# Designing a minibinder against chemotaxis protein methyltransferase

The surface this binder covers on chemotaxis protein methyltransferase is a stretch of beta strands flanked by helices and loops, with a mix of hydrophobic, polar and charged side chains. The binder has 73 residues and two helices.

Target sequence: MRRLPEGGGARGRGMADETGLKFTRNDFKRVREMIYQRVGISLSDSKTHMAYARLAKRVRSRGLRSFADYLDLLQHSEESEEWQGFINALTTNLTSFFRESHHFDILREHARRQRRPGETFRVWSSASSTGEEPYSIAITLLELWREAGAGSFQLLASDIDTNVLQQAARGVYARERAEKVSADLLRRYFDKGVGGNEGMIRLKRQVRDAVSFFQFNLVAPTWPDIGRFDAIFCRNVMIYFDKSTQAAILERMAACLRPDGLLMLGHSENIVHLTDAFIGCGRTTYRLAHPDRGEGGG

Starting binder: MKSSEETLEEYAEENLEDLIRRLRNILRIFESSSGNKSPATIEFYLQQIINIVEAFEENVRRALPFERRSRRR

Every structure and every effect on binding here is computed rather than measured. Each variant makes a few swaps in the binder and is compared with the working design, the best one so far.

1. Binder R21 forms a salt bridge with target D209, Q48 lies against target F214 and hydrogen-bonds to the Q215 backbone, and R62 sits near the like charge of target R170. Can we order R21K, Q48Y and R62M without worrying about losing binding? No, predicted binding drops, so we keep the starting design. The variant has no reliable pose to inspect. Tyrosine may fit poorly where glutamine meets the strand, but any of the swaps could contribute.

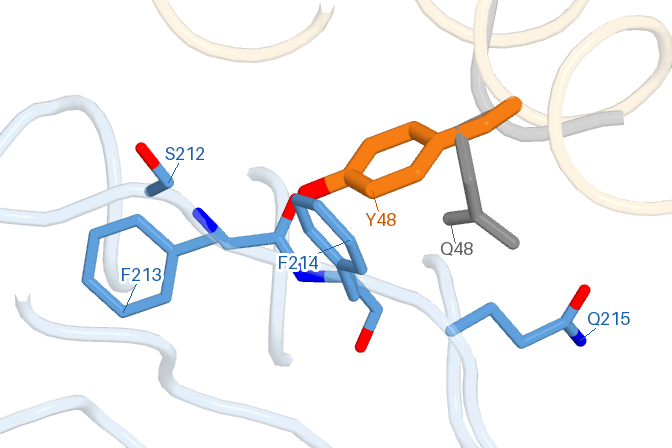
Q48Y, laid onto the earlier pose, beside target S212, F213, F214 and Q215, with the old side chain gray, the new one orange and target residues blue. Only one of the repeated predictions is pictured each time, with dashes for its possible hydrogen bonds; the text follows the consensus of the predictions, so the two can differ.

2. Binder E14 pairs with target R202, D18 grazes target R208, and I26 rests on target F214. Do E14K, D18A and I26M strengthen the binder's hold? No, predicted binding stays roughly where it was, and the swaps are dropped. M26 still covers target F214 and K14 leans on target R205, which binder R21 no longer lies against. Keeping a hydrophobic side chain at 26 may explain the tolerance.

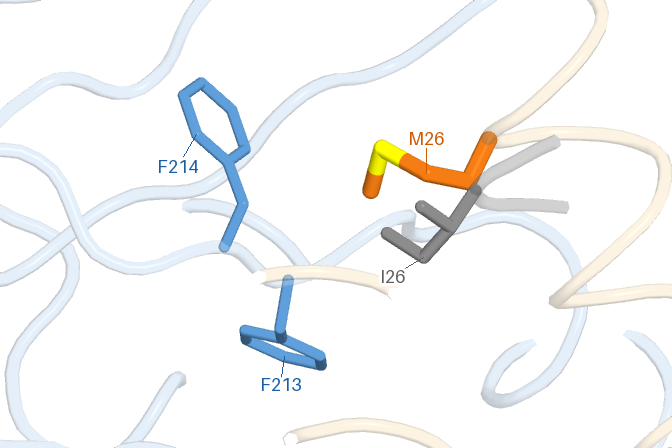
I26M beside target F213 and F214.

3. Binder R22 only brushes target A169, while Y45 touches target F214 and hydrogen-bonds to the D225 backbone. Is the R22L, Y45F variant predicted to strengthen or weaken binding? To weaken it, so we set it aside. Its placement is too uncertain for contacts to tell us which swap is costly.

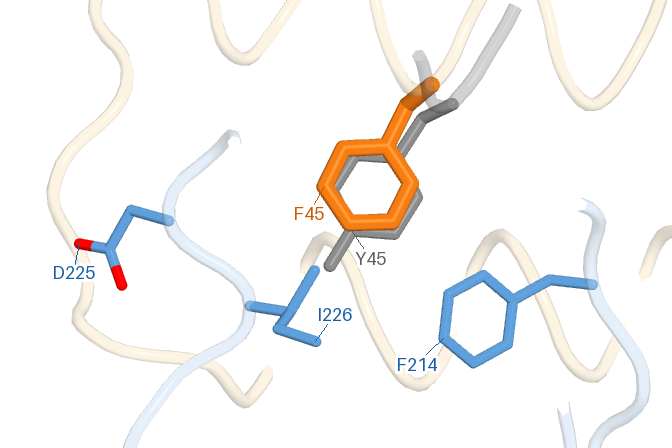
Y45F with target F214, D225 and I226.

4. Binder S4 and A40 make no steady contact, and Y45 again starts against target F214 and D225. Were the binder to carry S4L, A40G and Y45F, how would it fare? It is predicted to be on par with the working design, which stays. Lacking the hydroxyl, F45 loses the hydrogen bond, and it, I26 and I29 all come away from target F214. That Y45F is tolerated here casts suspicion on R22L in the previous variant, without proving it responsible.

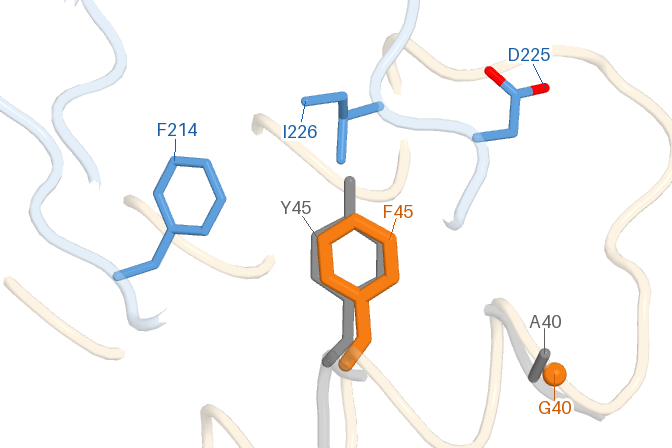
Y45F and A40G with target F214, D225 and I226.

5. Binder M1 lies against target V172, N197 and R202, and S33 against target I226. Can we order M1H and S33N without losing binding? Yes, binding is expected to hold steady, though neither swap is kept. H1 finds no lasting partner, N33 only skims the target loop around I226, and binder S34 loses its hydrogen bond to target D225. These contacts seem dispensable in this design.

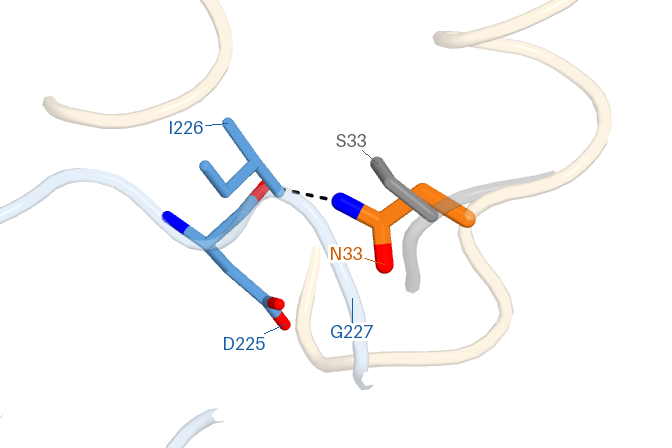
S33N beside target D225, I226 and G227.

6. Binder E14 has its salt bridge to target R202, and E58, in the second helix, just reaches target Q166. Do E14D and E58P tighten the hold? No, computed binding is about the same, and the working design stands. The pose shifts, the shorter D14 only grazes target R205 and R208, and P58 has no steady contact. Proline usually strains a helix, and the contacts do not explain why it is tolerated.

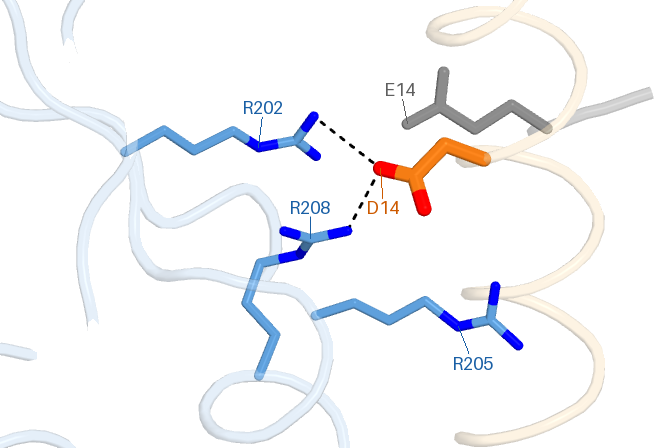
E14D with target R202, R205 and R208.

7. Binder F44 nestles among target F214, F216, P224 and I226, and A55 touches target Q166. Are F44R and A55R predicted to strengthen or weaken binding? To weaken it greatly, and both are discarded. No trustworthy pose emerges. Putting a charge into that hydrophobic cluster is a likely cause, although A55R may share the blame.

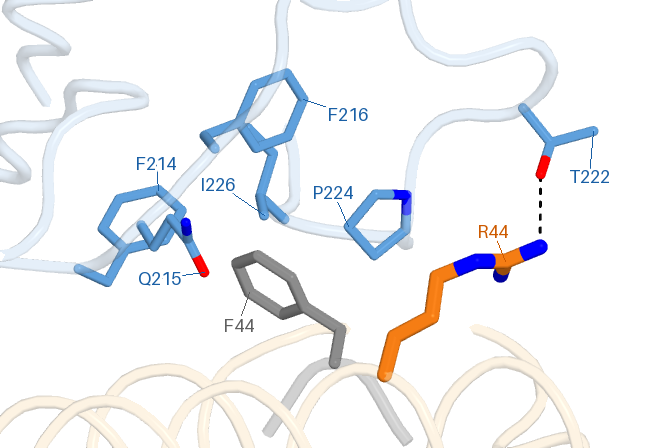
F44R among target F214, F216, P224 and I226.

8. Binder R22 lightly touches target A169, and S33 sits against target I226. With R22M and S33K, how would the binder fare? Worse than the working design, by prediction, so we leave them out. The binder cannot be placed with confidence. As with R22L, a hydrophobic residue at 22 accompanies a loss, hinting that the position prefers a polar group, though lysine may also suit 33 poorly.

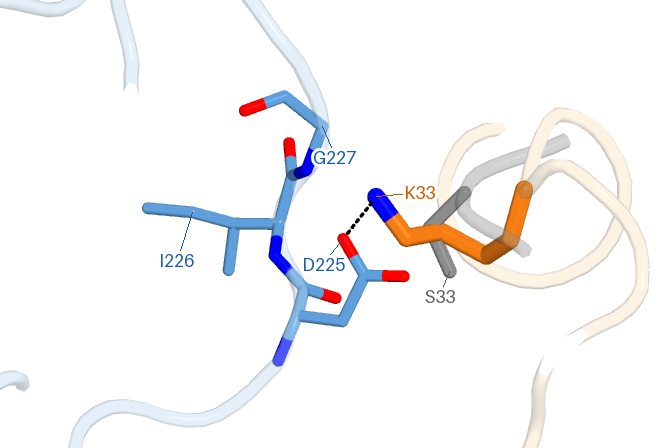
S33K beside target D225, I226 and G227.

9. Binder K2 and S3 graze target N197 and V194 respectively, while I29 rests on target L156 and F214. Can we order K2E, S3Y and I29F without fear of losing binding? Yes, predicted binding improves, and this becomes the working design. F29 keeps the old partners and adds target Q154, L155 and S212, suggesting that a broad ring covers these strands better. E2 also meets target V194, and binder E14 and D18 gain salt bridges to target R208, so the credit may be shared. Y3 has no steady contact in this pose.

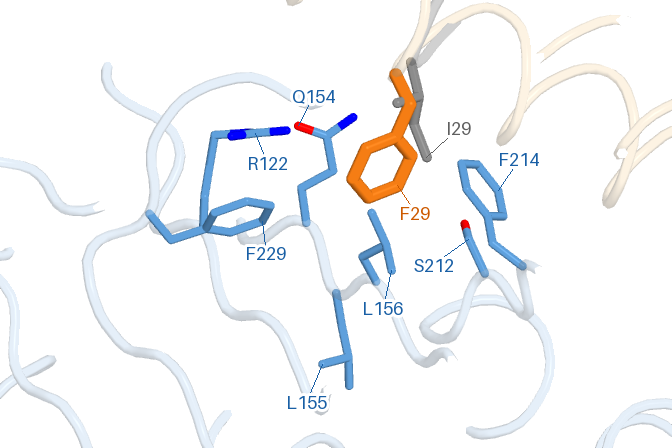
I29F with target Q154, L155, L156, S212 and F214.

10. Binder T41 hydrogen-bonds to the backbone of target D225, and F44 fills the cluster around target F214 and F216. Do T41Y and F44I strengthen the hold? No, modelled binding gets far weaker, and we keep neither. With no dependable pose, we can only infer why: isoleucine may be unable to replace a flat ring, or tyrosine may crowd the loop where threonine fits.

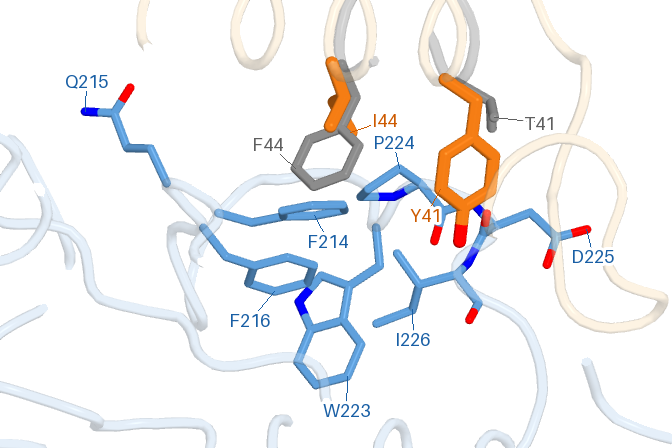
F44I and T41Y, laid onto the earlier pose, with target F214, F216, P224, D225 and I226.

11. Binder R21 pairs with target D209 but also lies near target R205 and R208, while A40 has no steady partner. Is the R21S, A40F variant predicted to strengthen or weaken binding? To strengthen it, and both swaps carry forward. S21 hydrogen-bonds to target D209, binder E14 gains a salt bridge to target R205, and F40 settles on target T222, W223 and P224. Less charge repulsion and more buried surface may both help.

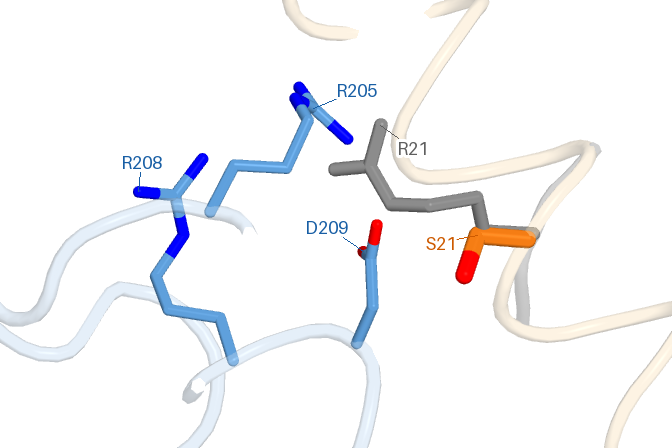
R21S beside target R205, R208 and D209.

12. Binder M1 now touches target D191 and bonds backbone to backbone with target K192; S4 grazes target V194 and N197, and R62 grazes target Q166. Were the binder to carry M1G, S4K and R62E, how would it fare? It is predicted to do better, and it becomes the working design. G1 keeps the backbone bond, K4 adds a backbone hydrogen bond with target N197, and binder Y3 and E5 reach target M200 and G196 respectively. E62 makes no steady contact. A better-seated N-terminal tail is a plausible reason.

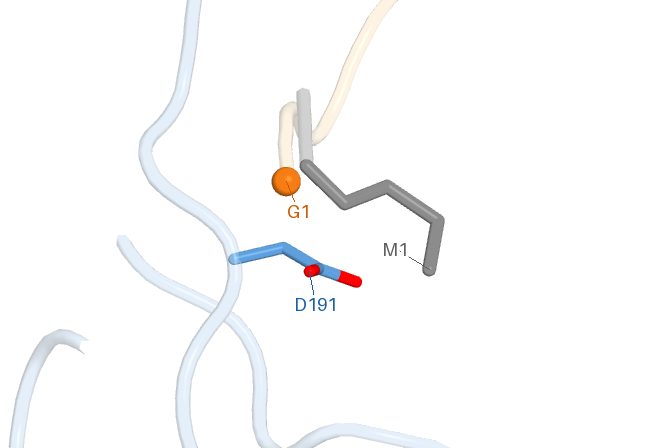
M1G beside target D191.

13. Binder D18 pairs with target R205 and R208, I26 rests on target F214, and F40 spans target T222 to P224. Can we safely order D18Y, I26W and F40V? No, binding is expected to drop, so the working design stays. Y18 trades the salt bridges for contact with target A169, V40 misses target W223, and binder S21 loses its hydrogen bond. These losses seem to outweigh the added reach of W26 to target S212.

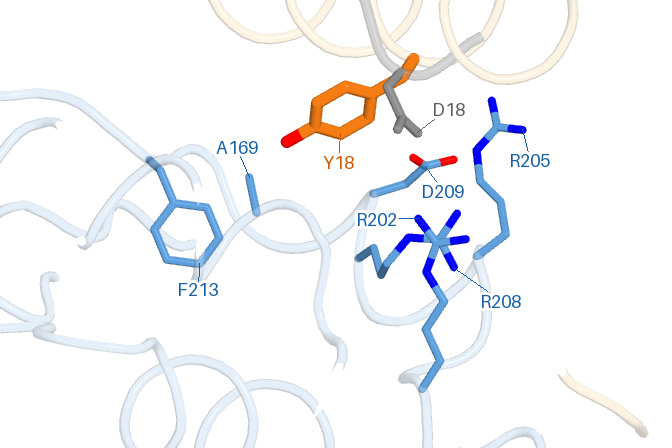
D18Y with target A169, R202, R205, R208 and D209.

14. Binder R22 skims target A169 and F213, and A55 touches target Q166. Do R22Q and A55F strengthen the hold? Yes, predicted binding strengthens, and both join the working design. Q22 hydrogen-bonds to the backbone of target V211 and F213, and binder N25 gains a bond to that of V211. F55 lies along the target helix at T162, L165 and Q166. The amide probably satisfies exposed backbone groups while the ring buries more surface, but we cannot separate their effects.

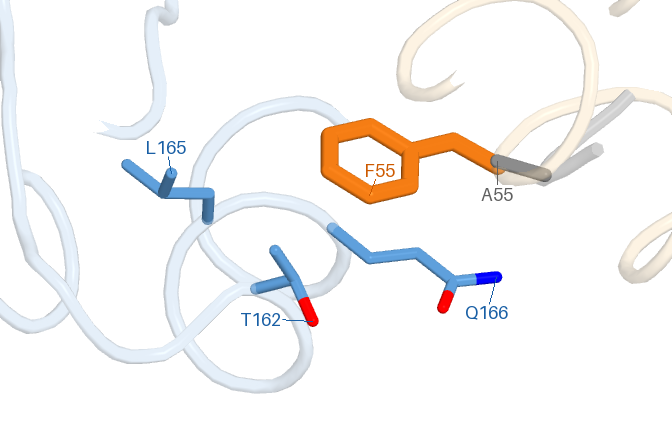
A55F beside target T162, L165 and Q166.

15. Binder F44 occupies the cluster around target F214, E58 brushes target Q166, and N59 hydrogen-bonds to that same glutamine. Are F44A, E58R and N59G predicted to strengthen or weaken binding? To weaken it sharply, and none is kept. There is no credible pose. Alanine would probably leave a hollow where the ring sits, and glycine may loosen the helix besides giving up a hydrogen bond.

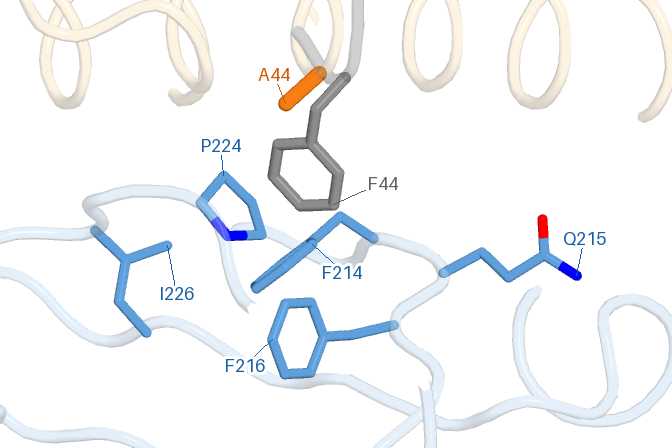
F44A among target F214, F216, P224 and I226.

16. Binder E5 lies against target G196, A12 has no lasting contact, and S33 touches target I226. With E5D, A12I and S33N, how would the binder fare? Far worse than the working design, by prediction, so they are dropped. The pose is uncertain, and contacts do not explain so large a loss. S33N is tolerated in variant 5, which points toward the other swaps, although the binder has changed since then.

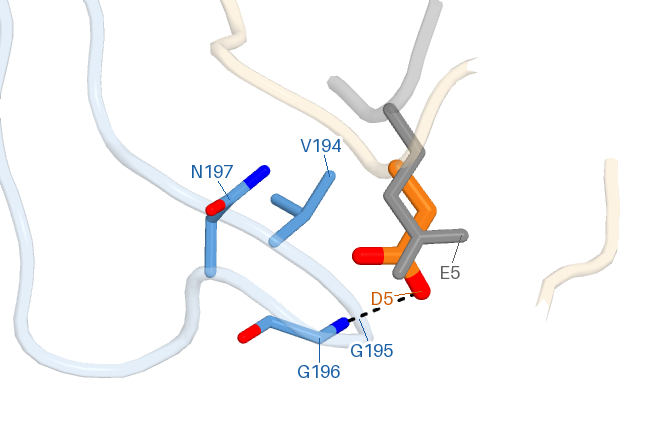
E5D beside target V194, G195, G196 and N197.

The best design overall is variant 14, which carries the swaps of variants 9, 11, 12 and 14. It is predicted to bind far better than the starting binder, with a confidently modelled interface.

Final binder: GEYKEETLEEYAEENLEDLISQLRNILRFFESSSGNKSPFTIEFYLQQIINIVEFFEENVREALPFERRSRRR

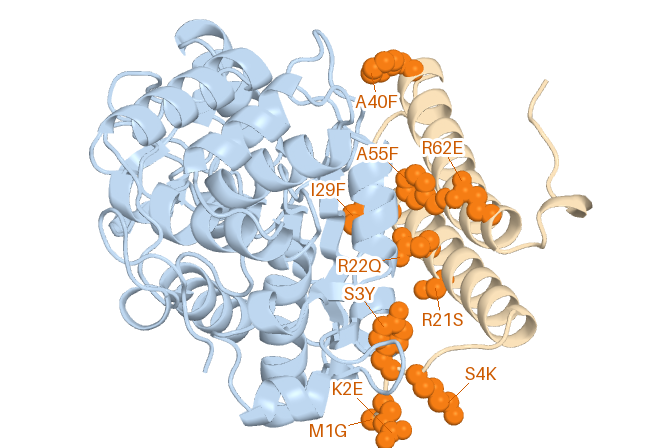
The final complex, with the target pale blue, the binder pale orange and side chains that differ from the start as orange spheres.

So what does this target want? The predictions favor aromatic rings on its hydrophobic surfaces: binder F44 in the cluster around target F214, F29 across the strands, F40 on the loop at target W223, and F55 on the helix at target L165. Binder position 26 appears to accept isoleucine or methionine.

Around the rings, they favor polar groups that meet the target's backbone, as binder Q22, N25, T41 and Q48 do, and a tail that lies along target K192 to N197. Facing target R202, R205 and R208, the best design has acids at 14 and 18 and a small neutral serine at 21, although the starting binder loses those acids with little predicted effect.

Above all, the predictions argue against replacing binder F44, since every variant that does so fares far worse. They also counsel caution with hydrophobic residues at 22 and tyrosine at 18, 41 or 48. Because the swaps always come in groups, each of these preferences remains an inference.